Designing a minibinder against an ArsR/SmtB family transcription factor from Bacillales

Target sequence: MNENIAKIASLISDTSRATILVHLMDGRAHPATKLAHVAKIKPQTASFHLNKLYEAQIVEVEKHGRHRYYKLTNHELAESLEKLLYIAPCEPIRSFKQAKANKKIQY

Starting binder: SELDELERKIENALSSLYAVGRELFREEREYRKMGEAGKEELERVQRKIRAANRIIDALEEYLEETRAMKAAQ

Predicted starting complex, target first:
Amino acid sequence: MNENIAKIASLISDTSRATILVHLMDGRAHPATKLAHVAKIKPQTASFHLNKLYEAQIVEVEKHGRHRYYKLTNHELAESLEKLLYIAPCEPIRSFKQAKANKKIQY
Amino acid sequence: SELDELERKIENALSSLYAVGRELFREEREYRKMGEAGKEELERVQRKIRAANRIIDALEEYLEETRAMKAAQ
């Protein structure tokens, strides 16, 4: 549970990787060279970040001719990534804190 | 503790996204100055800003909850 949030946060902690991720949220497939340009990094560095995202199953690879293109894993992934960030246990913390406060005040 | 490490990772991710956002805002200002000539680039940057803000909003909520969990220990 906390491990999923930590994995996602770690993937976003690198500014270049975060830039690549934000660009991919347009839902289109992009070549690694374009993503490197957007993030202002060398193509080899972009490939390293894209591989980390691929191993985490955040992106997938499509072949268009001889070139490899990267996109978020499915057409709903922008929403899915938002849901993965949301799925952490918000409710237990809120319910616990709210219940304690109410009992202290009312009882 | 595990909650301390989680808090740090979320803070680092937010710091990274804030840096991305500052650069996007700088680009937005430049394209806005171009008026009609920069309109397509302006719209593209604005979409990126909205995407970054969605991720930021989620992470800020997780950070608040993580801090609440720490306070409850």

All structures and effects on binding here come from computer predictions, not measurements.

1. Is glycine in place of the binder's Ser16 predicted to weaken binding? Result: Yes, greatly. This first-helix serine hydrogen-bonds to target Thr15 and the backbone of Ile12, and rests against Ser13. With glycine, no reliable complex emerges, perhaps because it lacks the hydroxyl and loosens the helix.

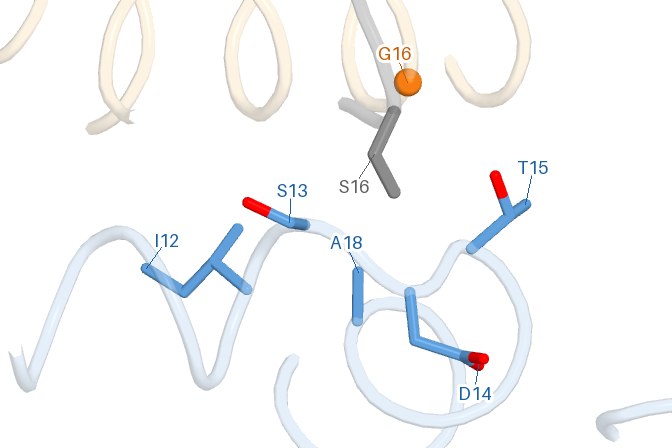
Glycine in place of Ser16 near target Ile12, Ser13 and Thr15, with the old side chain gray, the new orange and target residues blue. In every panel, a dashed line is a polar contact in that particular model; the description keeps to bonds found in a majority of the models.

2. Would isoleucine in place of the binder's Leu59 be expected to raise or lower binding? Result: Lower it, sharply. The second-helix leucine only grazes target Ile12 and Leu85, yet the variant has no convincing placement. Isoleucine's branch beside the backbone may fit poorly here.

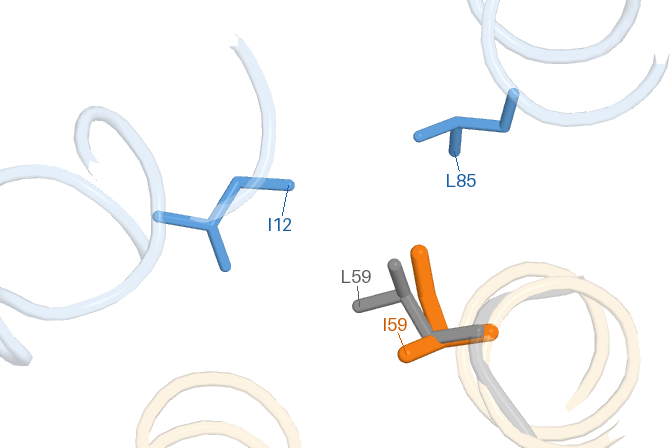
Isoleucine in place of Leu59, near target Ile12 and Leu85.

3. Is the target predicted to be bound less tightly with asparagine in place of the binder's Leu6? Result: Yes, much less tightly. Leu6, early in the first helix, lies against target Asn2, Ile5 and Ala6. Polar asparagine probably covers this largely greasy patch badly, and the docking becomes uncertain.

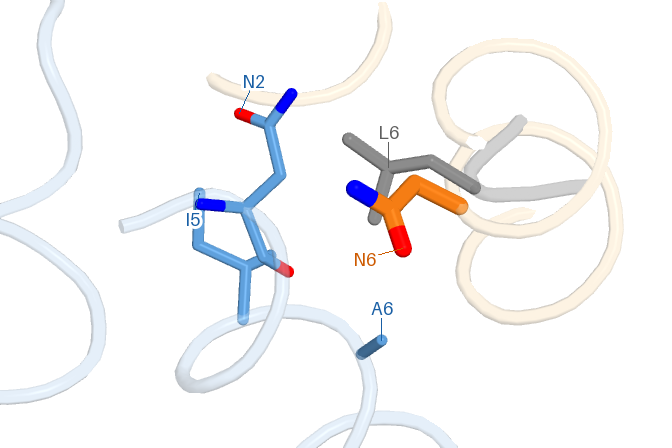
Asparagine in place of Leu6, near target Asn2, Ile5 and Ala6.

4. Would skipping the binder with valine in place of both Leu3 and Leu6, and alanine in place of Glu23, mean missing an improvement? Result: No, predicted binding collapses, with no dependable complex. These first-helix mutations shorten Leu3, which brushes target Asn2, shorten the Leu6 contact and remove Glu23's salt bridge to target Lys40. Their effects cannot be separated.

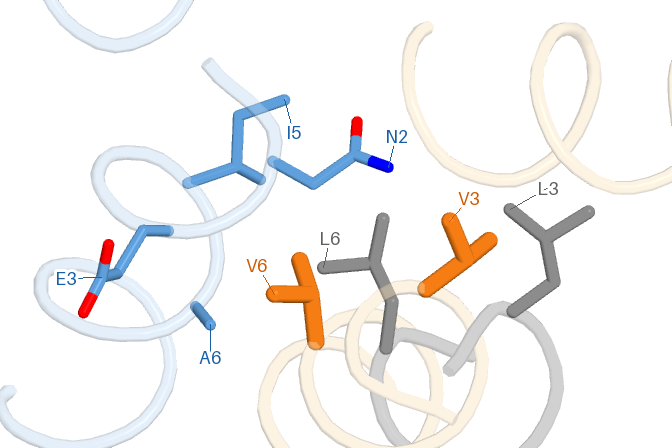
Valine in place of Leu3 and Leu6, near target Asn2, Ile5 and Ala6.

5. Does proline in place of the binder's Leu17 impair modelled binding? Result: Yes, severely. Leu17 presses on target Ile12 from the middle of the first helix. Proline cannot donate a backbone hydrogen bond and probably distorts that helix, leaving no credible binding arrangement.

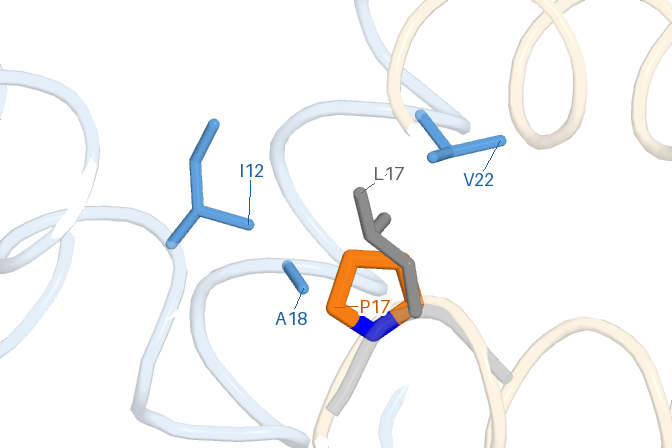
Proline in place of Leu17, near target Ile12, Ala18 and Val22.

6. Will methionine in place of the binder's Lys48 give stronger predicted binding? Result: Yes, stronger, and this becomes the best design so far. The second-helix lysine lies against target His23, while methionine also reaches Val22. An uncharged, flexible chain seems to suit this surface, even though binder Ser16 loses its hydrogen bond to the target's Thr15 backbone.

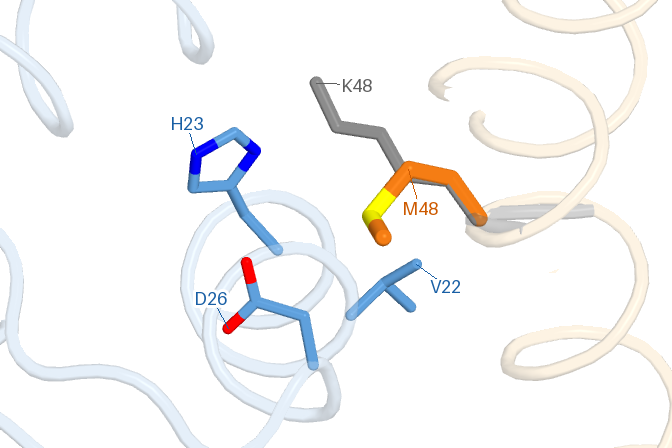
Methionine in place of Lys48, near target Val22 and His23.

7. Is leucine in place of the binder's Val20 predicted to weaken binding? Result: Yes, greatly. Valine sits against target Ala18 and Thr19 from the first helix, and the leucine variant finds no reliable position. The longer side chain may be hard to accommodate in this design's arrangement.

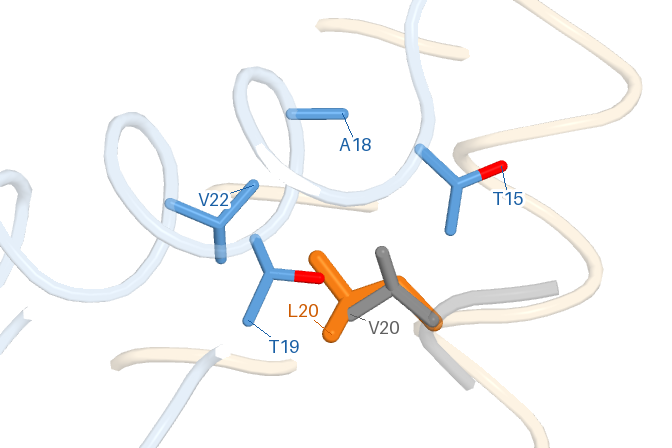
Leucine in place of Val20, near target Ala18, Thr19 and Val22.

8. Would aspartate in place of the binder's Glu64 be expected to raise or lower binding? Result: Neither; binding is likely about the same, so Glu64 stays. Neither residue makes steady contact with the target from this second-helix position, and the charge is preserved.

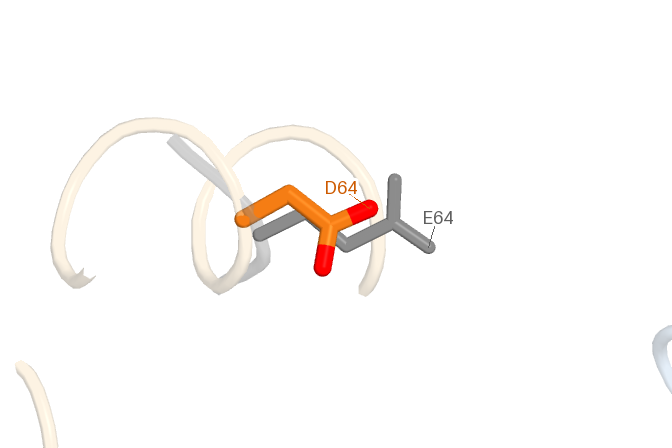
Aspartate in place of Glu64, with no target residue close enough to show.

9. Is the target predicted to be bound less tightly with leucine in place of the binder's Glu27, glycine in place of Glu60 and tryptophan in place of Tyr62? Result: Yes, much less tightly, with no convincing complex. Glu27 grazes target Lys40, and Glu60 has no steady partner. Tyr62 touches target Ile5, Leu84 and Ile87, hydrogen-bonding to the backbone of the latter two. Losing its hydroxyl could matter, as could glycine weakening the second helix, but no single cause is isolated.

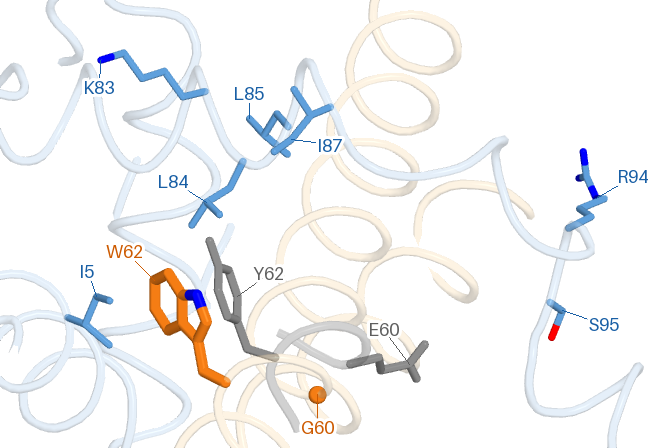
Tryptophan in place of Tyr62 and glycine in place of Glu60, with target Ile5, Leu84 and Ile87.

10. Would skipping the binder with isoleucine in place of Arg29, serine in place of Ala51 and phenylalanine in place of Leu59 mean missing an improvement? Result: Yes, it is predicted to bind better, and all three mutations join the best design so far. Position 29 stays clear of the target, and position 51 keeps its contact with target Met25. The binder shifts, and Phe59 covers target Ile5, Ile8, Ala9 and Ile12, where leucine only skimmed Ile12. A ring filling this hydrophobic patch is a plausible explanation, though it is not tested alone.

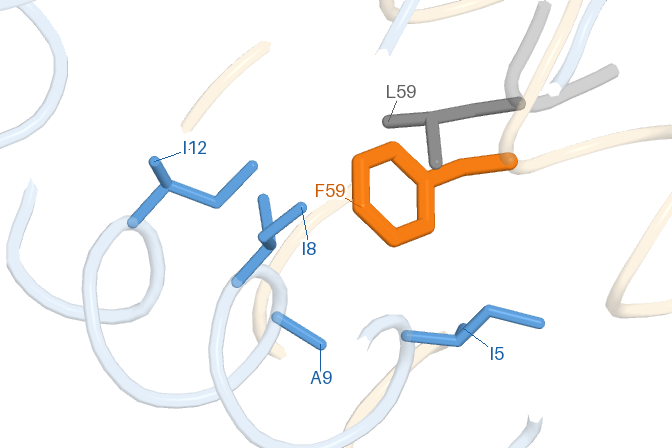
Phenylalanine in place of Leu59, near target Ile5, Ile8, Ala9 and Ile12.

11. Does phenylalanine in place of the binder's Leu17 impair modelled binding? Result: Yes, severely. Leucine rests on target Ile12, whereas the variant cannot be docked with confidence. Phenylalanine is also hydrophobic, so its bulk and rigid shape are the likelier problem.

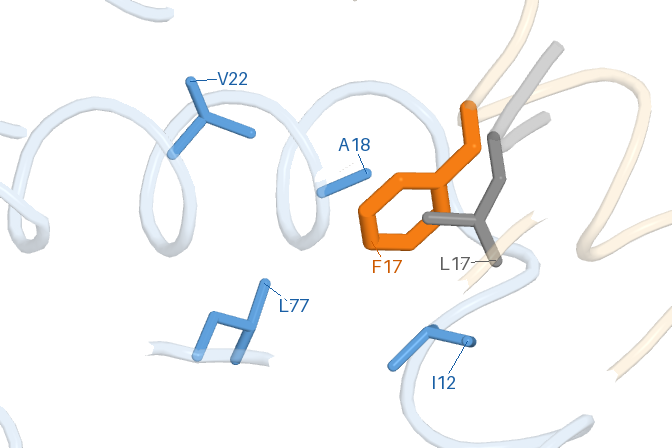
Phenylalanine in place of Leu17, near target Ile12, Ala18 and Val22.

12. Will glutamate in place of the binder's Ile56 give stronger predicted binding? Result: No, weaker. Neither side chain steadily touches the target from this second-helix site. The binder shifts and its Arg26 moves away from the similarly charged target Lys40, but these contacts do not explain the decline.

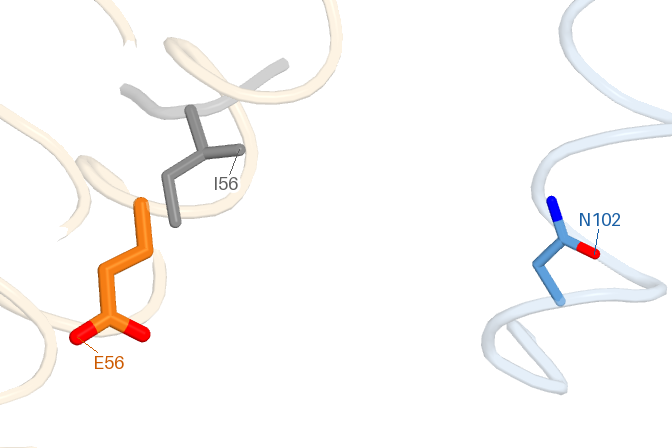
Glutamate in place of Ile56, near target Asn102.

13. Is glutamate in place of the binder's Tyr62 predicted to weaken binding? Result: Yes, it is. Tyrosine, late in the second helix, spans target Ile5 and Leu84. Glutamate keeps only Ile5 as the binder shifts. A charged group is probably a poor substitute for a ring between hydrophobic residues.

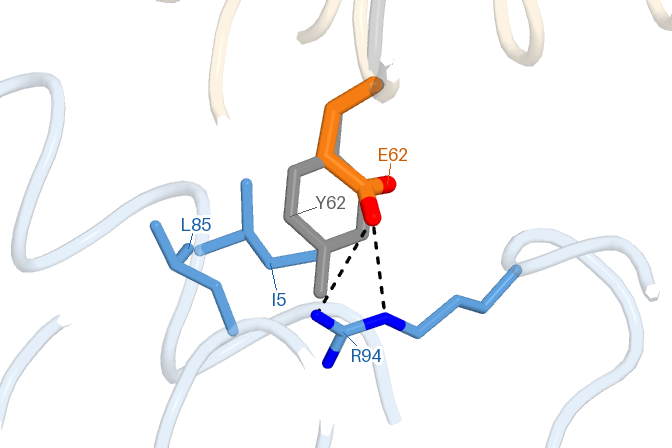
Glutamate in place of Tyr62, near target Ile5 and Leu85.

14. Would serine in place of the binder's Val20 be expected to raise or lower binding? Result: Lower it, sharply. Serine trades packing against target Ala18 and Thr19 for a hydrogen bond to Thr19. The binder moves, gaining contacts that include a salt bridge from its Arg44 to target Asp26, while its Ala52 leaves target Val22. The new polar contacts apparently cannot repay the lost hydrophobic ones.

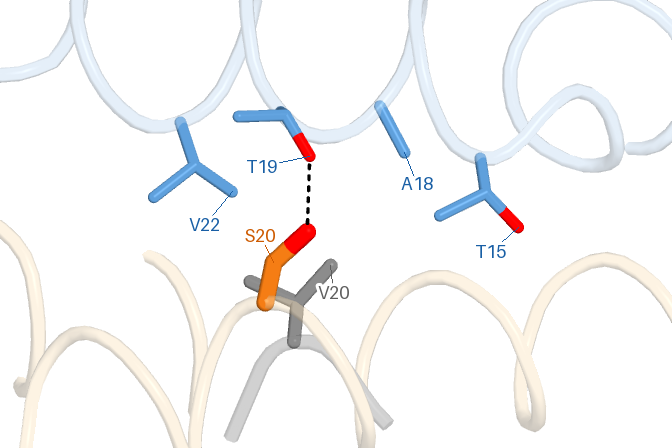
Serine in place of Val20, near target Ala18, Thr19 and Val22.

15. Is the target predicted to be bound less tightly with alanine in place of the binder's Ser16? Result: Yes, less tightly. Alanine still touches target Ser13 but loses the hydrogen bonds to the backbone of Ile12 and Ser13. Since alanine favors helices, this and the glycine result point to the hydroxyl itself.

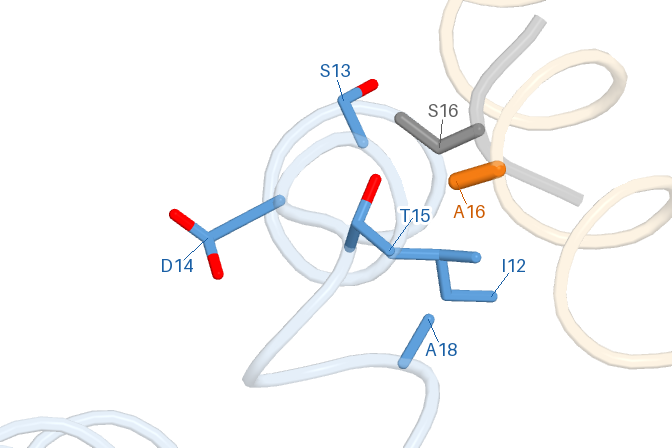
Alanine in place of Ser16, near target Ile12 and Ser13.

16. Would skipping the binder with alanine in place of Ser16, tyrosine in place of Phe25 and valine in place of Glu61 mean missing an improvement? Result: No, predicted binding declines. The Ser16 hydrogen bonds vanish again, position 25 leaves target Gln106 and Tyr107, and position 61 no longer brushes target Ala88. The shifted binder gains contact between its Tyr62 and target Leu85 but loses the salt bridge from its Glu23 to target Lys40. Ala16 is harmful alone, so the other mutations' roles remain unclear.

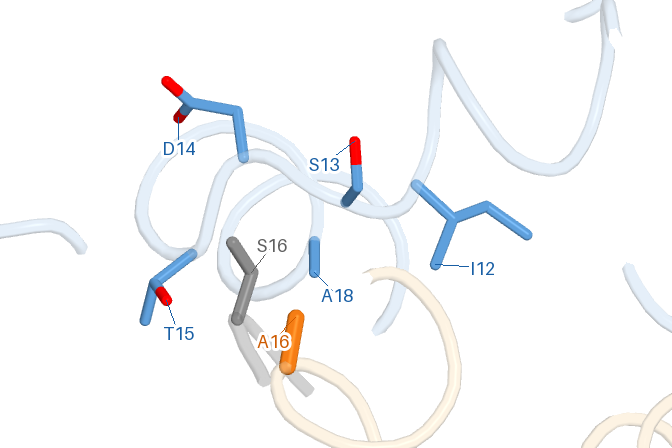
Alanine in place of Ser16 in the combined variant, near target Ile12 and Ser13.

17. Do glutamate in place of the binder's Leu17, threonine in place of Ser51 and serine in place of Asp57 impair modelled binding? Result: Yes, severely. Glu17 still meets target Ile12, Thr51 still meets target Met25, and position 57 has no steady contact. The binder shifts, pulling its Ala52 off target Val22 and its Ile55 off Met25. Placing a charge against Ile12 is a likely cost, though not an isolated one.

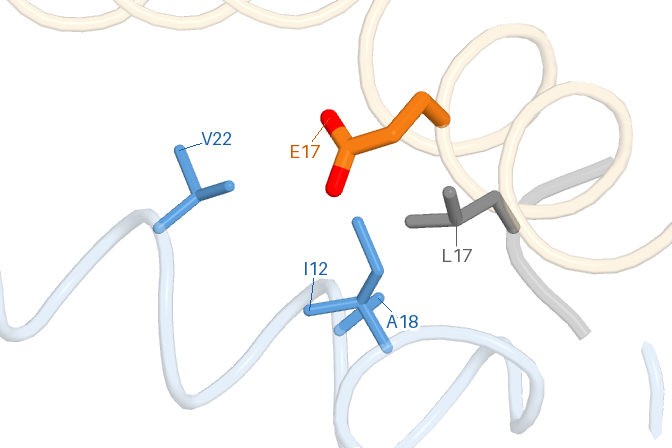
Glutamate in place of Leu17, near target Ile12, Ala18 and Val22.

18. Will leucine in place of Val20, in the binder now carrying Ile29, Ser51 and Phe59, give stronger predicted binding? Result: Yes, stronger, and it is kept. Leucine touches target Thr19 and Val22 instead of Ala18 and Thr19. The binder shifts, and its Arg44 settles against target Val38, albeit near the positive Lys34. The same mutation fares far worse in trial 7, so the rearrangement in trial 10 may have made room for it.

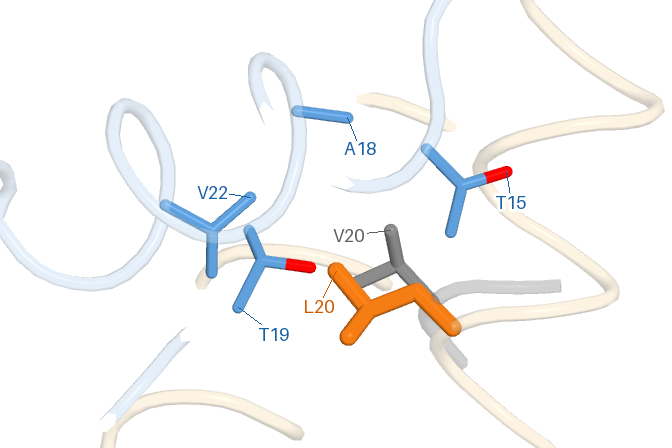
Leucine in place of Val20, near target Ala18, Thr19 and Val22.

The best design overall comes from trial 18 and is predicted to bind far better than the start. It carries Leu20, Ile29, Met48, Ser51 and Phe59.

Final binder: SELDELERKIENALSSLYALGRELFREEIEYRKMGEAGKEELERVQRMIRSANRIIDAFEEYLEETRAMKAAQ

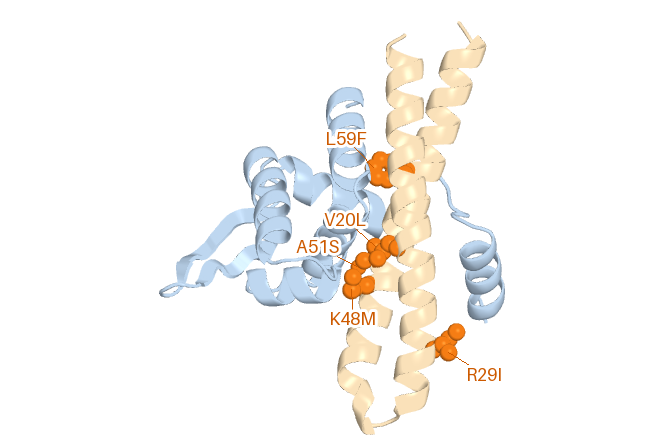
The final complex, with the target pale blue, the binder pale orange and side chains that differ from the start as orange spheres.

For this target, the predictions favor a well-fitted hydrophobic face on both binder helices. Leu6, Leu17, Phe59 and Tyr62 cover the target's patch from Ile5 to Ile12, with Tyr62 also reaching Leu84. Met48 and Leu20 meet the surface around target Val22, although leucine at 20 helps only alongside the mutations of trial 10. The binder's main polar anchor is Ser16, whose hydroxyl bonds to the target backbone, while Glu23 and Glu27 pair with target Lys40.

The predictions argue against removing that hydroxyl, putting polar or charged side chains at binder positions 6, 20, 56 or 62, and using proline or phenylalanine at 17 or isoleucine at 59. They also suggest that the right size for a side chain depends on the rest of the binder.